# Antibody replacements against a Comamonadaceae helix-turn-helix transcriptional regulator

Target, a helix-turn-helix transcriptional regulator from Comamonadaceae (residues unprefixed): MQATQQDRQQPVRLEDVRQVGARIGRSKSWIHAAIKRGEFPAALRLSTRCTRWKSTDVDQWIEAQFSGMEAK

Starting antibody Fv (heavy chain H: and light chain L:, each numbered sequentially): VH: DVQLVESGGGLVQPGGSRKLSCAASGFTFSSSLMHWVRQAPEMGLEWVAYIYSLGNKAYYGDTVKGRFTISRDNPKNTLFLQMTSLRSEDTAMYYCARVEKIGIVRIFAMGYWGQGTSVTVSS VL: NIMLTQSPSSLAVSAGERVTMSCKSTQSLYNRNLLKEFFAWYQQKPGQSPKLLIYWASTRYSGVPDRFTGSGSGTDFTLTINSVQPEDLAVYYCHQSYRGATFGGGTKLEIK

Predicted starting complex, target first:
Amino acid sequence: MQATQQDRQQPVRLEDVRQVGARIGRSKSWIHAAIKRGEFPAALRLSTRCTRWKSTDVDQWIEAQFSGMEAK
Amino acid sequence: DVQLVESGGGLVQPGGSRKLSCAASGFTFSSSLMHWVRQAPEMGLEWVAYIYSLGNKAYYGDTVKGRFTISRDNPKNTLFLQMTSLRSEDTAMYYCARVEKIGIVRIFAMGYWGQGTSVTVSS
Amino acid sequence: NIMLTQSPSSLAVSAGERVTMSCKSTQSLYNRNLLKEFFAWYQQKPGQSPKLLIYWASTRYSGVPDRFTGSGSGTDFTLTINSVQPEDLAVYYCHQSYRGATFGGGTKLEIK
């Protein structure tokens, strides 16, 4: 087994609020407000000043912006 | 580098079934939202279906809902379209397409398209 | 269901002319979470697969010449070709990805 491309192995990353904001085009304050409204994934609190998001949770939230039509 | 290759088309009788495949290479298939889009002869583009990267949710156009099933096999880098209860109106070129990413930014549009596979539904 | 209406259905122009075509949506395509229009333009040349031209209503995709300009927001969108070239002979489709996905009926561009 050998990796042949840069995308072959994509481990789950832990992203800080600035990295998340860059991916979704949103400010820190918007992200925290959206969490409070239940409209964005809650952060993992790793320590007193270390909050992170799993990259895959952010990916799924972004993908969910492609909403479908209701089934008939 | 990026390649999408559709296969499995051909002639099918009305009421019949057919399963299309799209073989993907040159990118991380398991992180990509994928579409099927079709085009009848001399007609415009019609969206058929799309499926989330994990395969956990799928959505369909009104004309195929209940008859077609989109699915994916991420370990094999393959997208599928299972078609049943085929009608003459399903005669078309079928394309698979990938929703594009630029670095870490999603662009929410289909940047790569296959060459298509033709399905003809006729007696 | 979101419907997209393109106009005109076809047009013919001379090389070097400016072309404008329209796409109207029955609903706003603006996603408030990402602050983006879930709207795109595609080009399909005879005998070829579609190619992406414009995403987010106004951003040119990689490799697309700067003569192609997308504009508009909400429900009304425009594709402009500033100086049409012979190779721009194609059908142009608008597309929304706001809810499900929908293509417009297409605008066929012919070069005199």

Every structure and effect on binding described here comes from computation, not experiment.

## H:p.Tyr52Arg + H:p.Arg106Tyr + L:p.Phe38Leu + L:p.Arg99Ser

How do replacements across four loops affect the starting design, the first parent?

Result: Predicted binding is weaker. H:Arg52 lacks tyrosine's hydrogen bond to the target's Phe66 backbone, and the smaller L:Leu38 and L:Ser99 only graze Gln65 and Gly68–Met69, respectively. H:Tyr106 trades an Asp59 salt bridge for contacts with Glu63 and Phe66. No single cause is isolated.

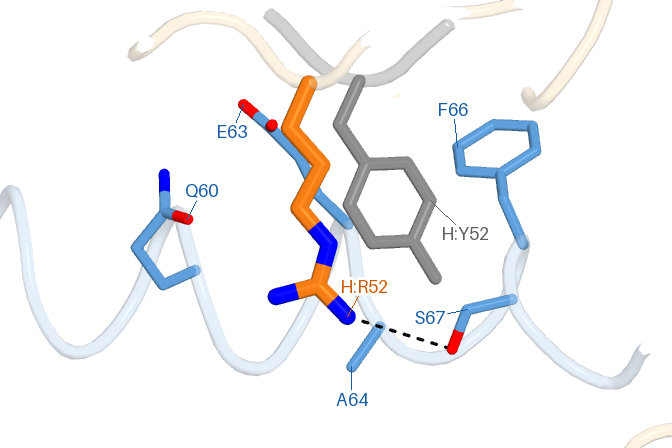
H:p.Tyr52Arg near Glu63, Ala64 and Phe66, with the old side chain gray, the new one orange and target residues blue. These views use one predicted model apiece and draw its polar contacts as dashes; the discussion ignores those that don't recur across predictions.

## L:p.Leu34Trp

What does a larger side chain do here in CDR-L1?

Result: It is predicted to impair binding severely. L:Leu34 nestles against target Ile24, Trp61 and Gln65, whereas the variant cannot be placed reliably. Tryptophan is probably too bulky for this space.

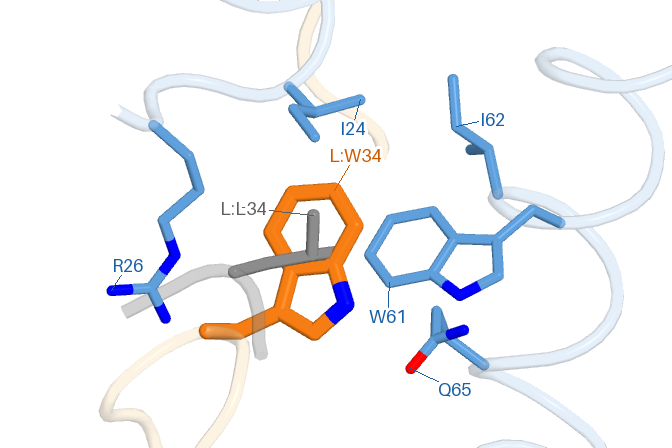
L:p.Leu34Trp with target Ile24, Trp61 and Gln65.

## H:p.Tyr52Arg

How does this CDR-H2 replacement fare alone?

Result: It is predicted to be neutral, and the parent stays. Arginine still lies against Glu63 and Ala64 but loses the Phe66 backbone bond. New contacts, H:His35 with Phe66 and H:Tyr59 with Met69, may compensate. H:Arg106 switches its salt bridge from Asp59 to Glu63.

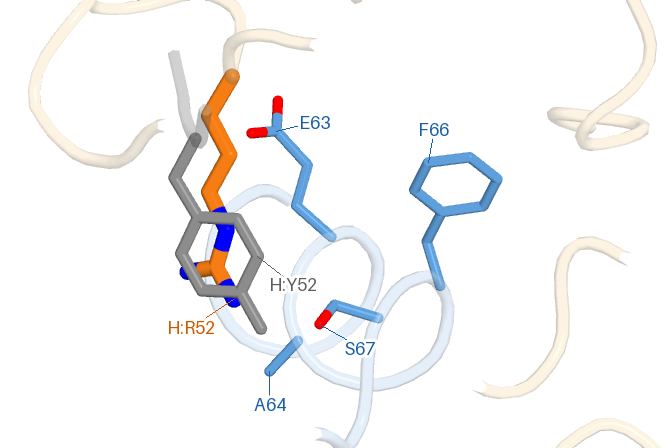
H:p.Tyr52Arg beside target Glu63, Ala64 and Phe66.

## L:p.Asn33Asp

What follows when a CDR-L1 amide becomes a carboxylate?

Result: Predicted binding is much weaker. The backbone bond to Arg26 and packing against Trp61 and Gln65 survive, but the hydrogen bond to Gln65 disappears. Aspartate's side chain cannot donate that bond, and its charge is probably costly in a packed site.

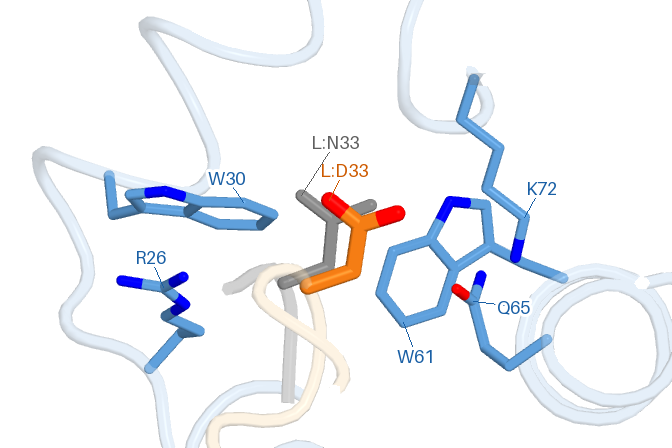
L:p.Asn33Asp among target Arg26, Trp61 and Gln65.

## H:p.Leu33Val + H:p.Tyr59Phe + H:p.Phe108Ile + L:p.Tyr98Phe

What is the effect of trimming four side chains?

Result: The set is predicted to diminish binding. H:Val33 no longer reaches Phe66, H:Ile108 loses Ile62, H:Phe59 leaves Gly68, and L:Phe98 lacks the backbone bond to Ser67. Thinner hydrophobic packing is a plausible cause, though the contributions cannot be separated.

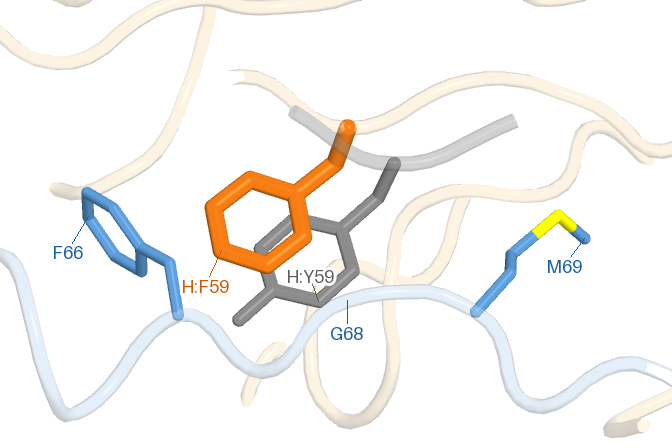
H:p.Tyr59Phe near target Phe66, Gly68 and Met69.

## H:p.Arg106Phe + H:p.Phe108Tyr + H:p.Gly111Ala + L:p.Phe38Ile

How do three CDR-H3 replacements combine with one in CDR-L1?

Result: Together they are predicted to be deleterious. H:Tyr108 gains a hydrogen bond to the Ile62 backbone, but H:Phe106 cannot form a salt bridge, and H:Ala111 makes no lasting contact. L:Ile38 and L:Asn33 lose packing against Gln65, and L:Leu34 leaves Ile24, so a loosened CDR-L1 may contribute.

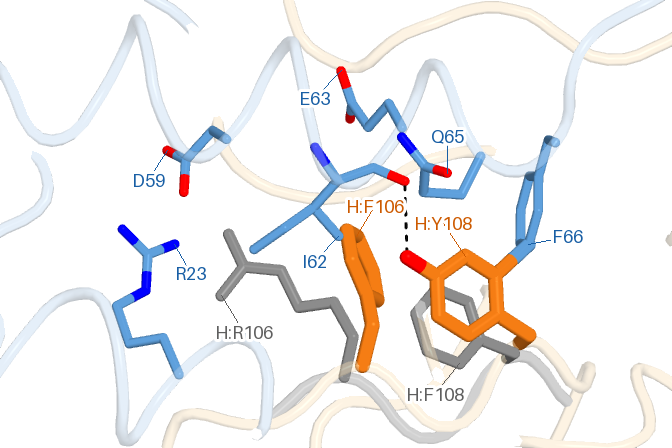
H:p.Arg106Phe + H:p.Phe108Tyr with target Asp59, Ile62, Glu63 and Phe66.

## H:p.Tyr52Arg + H:p.Ser53Thr + H:p.Glu100Asp + H:p.Ile104Glu

What happens when CDR-H2 gains a positive charge and CDR-H3 a negative one?

Result: Predicted binding is stronger, and this variant becomes the parent. In a shifted pose, H:Glu104 keeps the packing against Arg23 and adds a salt bridge to Arg13, suggesting that an acid suits this basic patch. H:Thr53 retains serine's hydrogen bonds to Glu63 and, with an extra methyl group, also packs there. H:Arg52, neutral alone, rests on Glu63, while H:Asp100 has no stable contact. The gain belongs to the set.

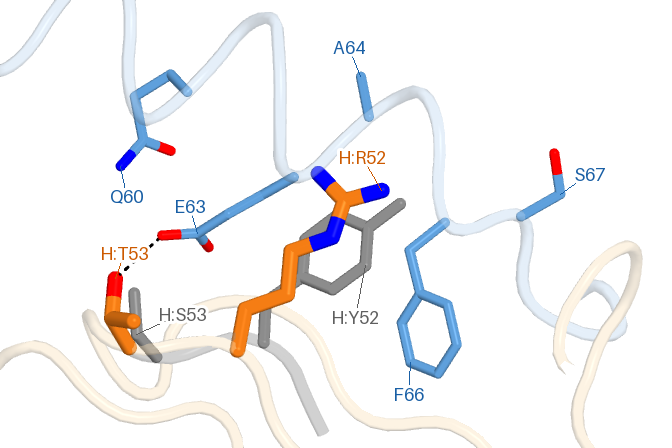
H:p.Tyr52Arg + H:p.Ser53Thr beside target Gln60, Glu63 and Ala64.

## H:p.Phe27Tyr

Does an added hydroxyl in CDR-H1 matter?

Result: Predicted binding is essentially unchanged, so the parent stays. H:Phe27 only brushes Gln6 and Asp7, and tyrosine makes no persistent contact, so little seems to be at stake.

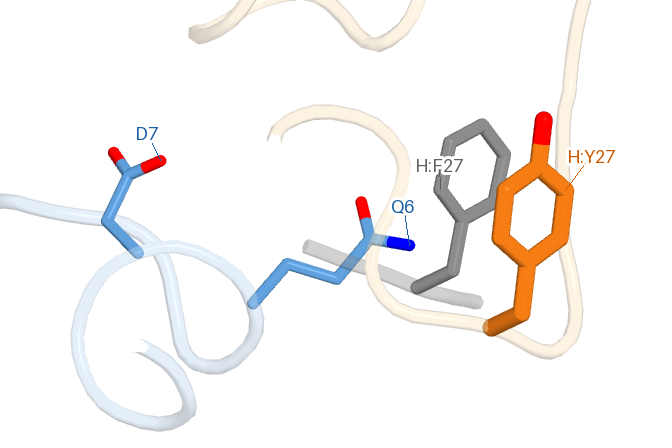
H:p.Phe27Tyr near target Gln6 and Asp7.

## H:p.Phe27Tyr + H:p.Arg106Tyr + L:p.Ser97Ala

What if replacements in both CDR3 loops join that one?

Result: The combination is predicted to be neutral and is not kept. H:Tyr106 exchanges the Glu63 salt bridge for packing against Ile62 and Glu63, while L:Ala97 touches Phe66 as serine does. The pose moves, and H:Lys101 pairs with Asp59. Gains and losses apparently balance.

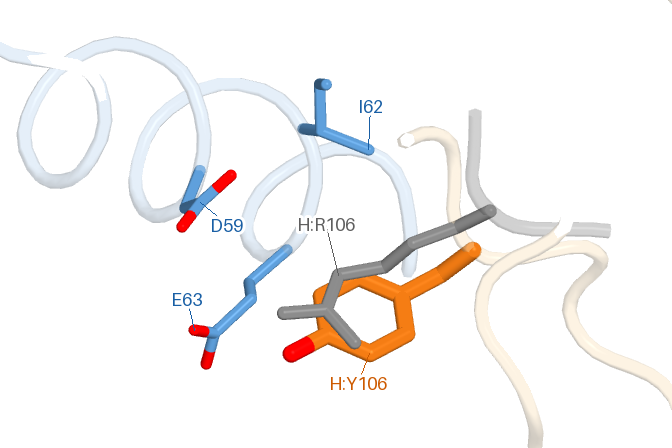
H:p.Arg106Tyr with target Asp59, Ile62 and Glu63.

## L:p.Ser97Arg

How does arginine fare at this CDR-L3 position?

Result: It is predicted to diminish binding sharply. Arginine adds a hydrogen bond to the Phe66 backbone, but the binder shifts, separating H:His35 from Phe66 and H:Tyr59 from Met69. A long, charged side chain probably fits poorly beside the target's aromatic ring.

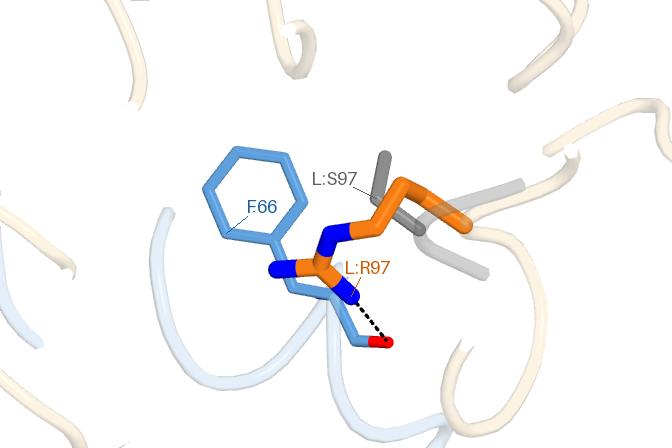
L:p.Ser97Arg beside target Phe66.

## H:p.Leu33Tyr + H:p.Leu54Gln + H:p.Lys101Asn

What comes of one replacement in each heavy-chain CDR?

Result: Predicted binding is far weaker, and no trustworthy pose emerges. In the parent, H:Leu33 contacts Glu63 and Phe66, H:Leu54 rests on Gln60, and H:Lys101 lies near the similarly charged Arg23. Crowding by H:Tyr33 is one possible explanation, untested on its own.

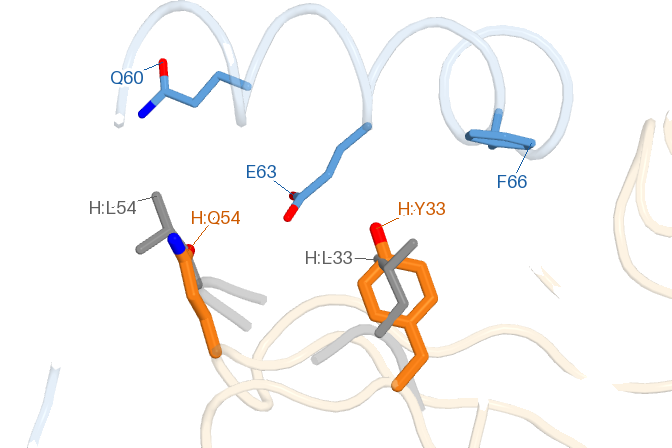
H:p.Leu33Tyr + H:p.Leu54Gln with target Gln60, Glu63 and Phe66.

## L:p.Tyr98Phe

Does removing a CDR-L3 hydroxyl matter?

Result: The replacement is predicted to be neutral and is not adopted. In this parent, tyrosine merely skims Gln65 and Ser67. Phenylalanine still skims Ser67, so the hydroxyl appears dispensable.

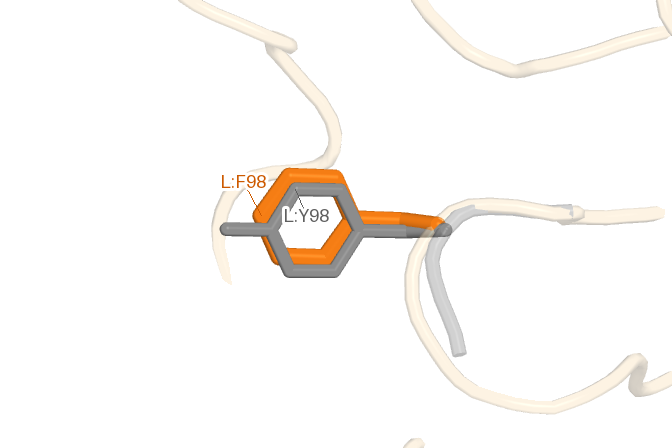
A close-up of L:p.Tyr98Phe.

## H:p.Arg106Tyr + H:p.Phe108Tyr + L:p.Arg32Ser

How do two CDR-H3 tyrosines and a CDR-L1 serine perform?

Result: They are predicted to impair binding. H:Tyr106 gives up the Glu63 salt bridge and lies against Ile62. H:Tyr108 still meets Ile62 and Phe66, and L:Ser32 keeps the backbone bond to Arg26. Since H:Tyr106 is tolerated in another combination, these contacts do not readily explain the decline.

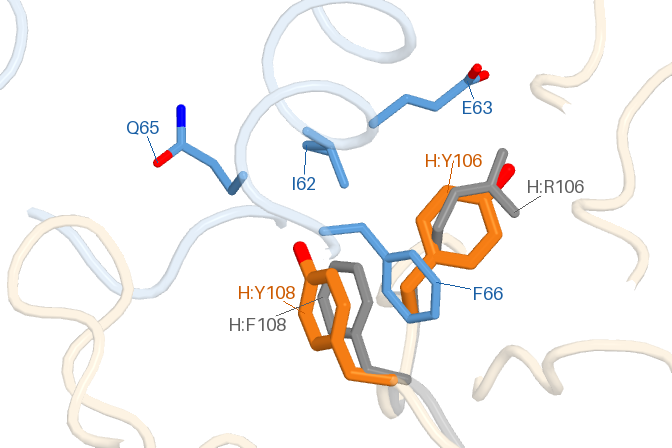
H:p.Arg106Tyr + H:p.Phe108Tyr near target Ile62, Glu63 and Phe66.

## H:p.Ser30Gln

What does a longer polar side chain do in CDR-H1?

Result: Predicted binding holds level, and the parent stays. Glutamine packs against Gln9, which serine scarcely reaches, but contact with this target loop seems to add little.

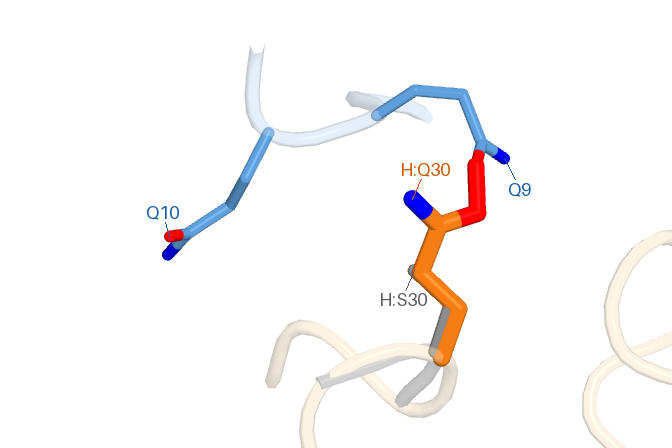
H:p.Ser30Gln beside target Gln9 and Gln10.

## H:p.Ser30Asp + H:p.Tyr50Trp + H:p.Arg52Lys + H:p.Tyr59Arg

How does a remodelled CDR-H2 fare alongside an acid in CDR-H1?

Result: This variant is predicted to be deleterious. H:Trp50, H:Lys52 and H:Arg59 keep their predecessors' respective partners, Phe66, Glu63 and Met69, while H:Asp30 only grazes Arg8–Gln10. The contacts leave the loss unexplained.

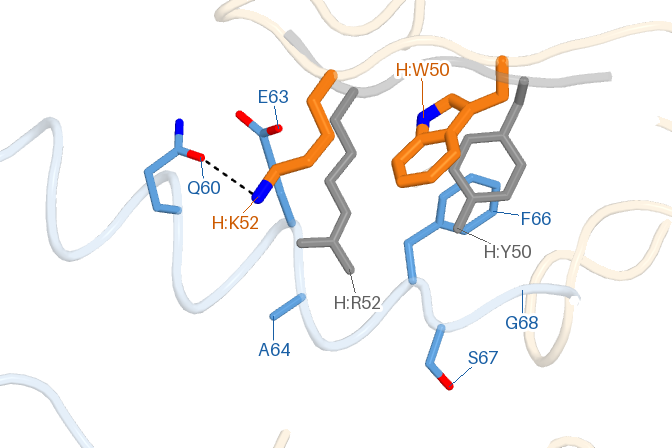
H:p.Tyr50Trp + H:p.Arg52Lys with target Glu63, Phe66 and Ser67.

## L:p.Leu35Asp

What happens when this CDR-L1 leucine becomes an acid?

Result: No appreciable change in binding is predicted, and leucine stays. Aspartate lies against Arg26 as leucine does, without forming a salt bridge. Elsewhere, L:Arg32 pairs with Glu39 and H:Tyr59 loses Met69, possibly offsetting each other.

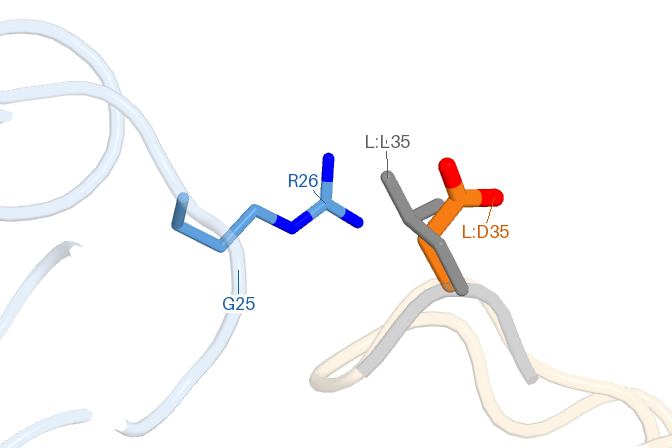
L:p.Leu35Asp near target Gly25 and Arg26.

## H:p.Gly103Glu + H:p.Arg106Tyr + L:p.Ser97Ala

How does the tyrosine and alanine pair behave with an added CDR-H3 glutamate?

Result: The trio is predicted to boost binding, and the variant becomes the parent. H:Tyr106 again replaces a salt bridge with packing against Ile62 and Glu63, L:Ala97 stays on Phe66, and H:Lys101 pairs with Asp59 as the pose shifts. The same pair is neutral with H:p.Phe27Tyr, which points to a role for H:Glu103. It has no steady target contact, so any effect is presumably indirect, through loop shape or overall charge.

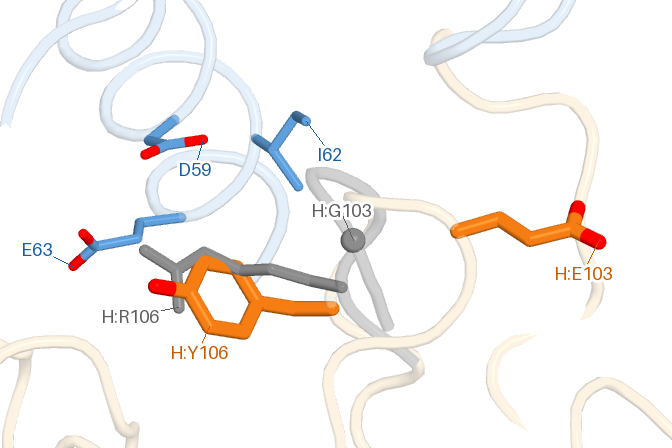
H:p.Gly103Glu + H:p.Arg106Tyr with target Asp59, Ile62 and Glu63.

## H:p.His35Ile

What follows when a CDR-H1 histidine becomes aliphatic?

Result: The replacement is predicted to improve binding and is kept. Histidine has no stable contact in this parent, and isoleucine only brushes Phe66. However, the pose adjusts: H:Leu33 packs against Phe66, and H:Tyr50 hydrogen-bonds to Ser67 and the Phe66 backbone, while H:Trp47 and H:Tyr59 give up some packing. A nonpolar neighbour may help Phe66 settle.

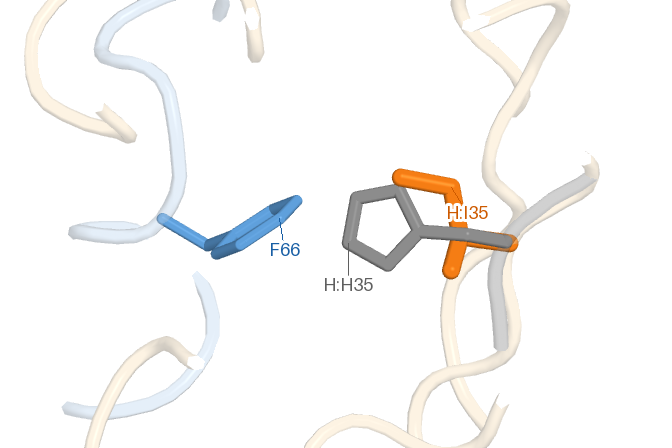
H:p.His35Ile beside target Phe66, with the old binder overlaid on the new pose.

## The resulting design

The best design carries H:p.His35Ile + H:p.Tyr52Arg + H:p.Ser53Thr + H:p.Glu100Asp + H:p.Gly103Glu + H:p.Ile104Glu + H:p.Arg106Tyr + L:p.Ser97Ala. Its predicted binding is far stronger than the starting design's, and its interface is modelled with confidence.

Sequence: VH: DVQLVESGGGLVQPGGSRKLSCAASGFTFSSSLMIWVRQAPEMGLEWVAYIRTLGNKAYYGDTVKGRFTISRDNPKNTLFLQMTSLRSEDTAMYYCARVDKIEEVYIFAMGYWGQGTSVTVSS VL: NIMLTQSPSSLAVSAGERVTMSCKSTQSLYNRNLLKEFFAWYQQKPGQSPKLLIYWASTRYSGVPDRFTGSGSGTDFTLTINSVQPEDLAVYYCHQAYRGATFGGGTKLEIK

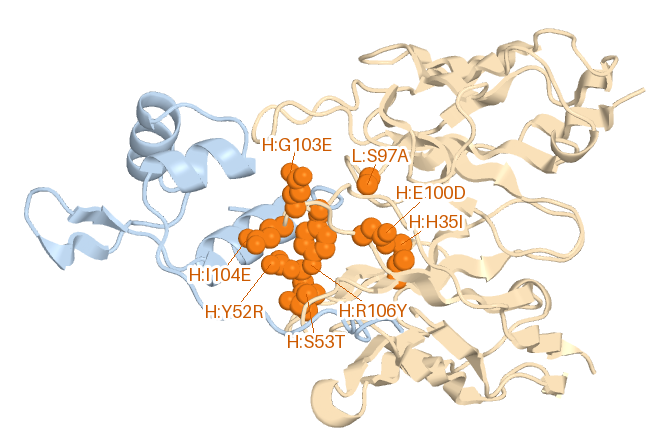
The whole final complex, with the target pale blue, the binder pale orange and side chains that differ from the start as orange spheres.

## What this target wants from a binder

The predictions favor a close-fitting, largely nonpolar surround for target Ile62 and Phe66: aliphatic H:Leu33, H:Ile35 and H:Val99, aromatic H:Tyr50, H:Tyr106 and H:Phe108, and a small residue such as L:Ala97. Around Trp61 and Gln65, they favor the neutral hydrogen-bond donor L:Asn33 and the medium-sized hydrophobe L:Leu34.

They also favor complementary polar groups around this core, although these replacements succeed only in combination. In the final model, H:Glu104 pairs with Arg13, H:Arg52 pairs with Glu63 and Glu70, and H:Thr53 hydrogen-bonds to Gln60 and Glu63.

The clearest choices to avoid are bulky L:Trp34, acidic L:Asp33 and long, charged L:Arg97. Every variant replacing H:Leu33, H:Phe108 or L:Phe38 also has weaker predicted binding, though always with other replacements present. The single replacements tried at H:Phe27, H:Ser30, L:Leu35 and L:Tyr98 make little predicted difference.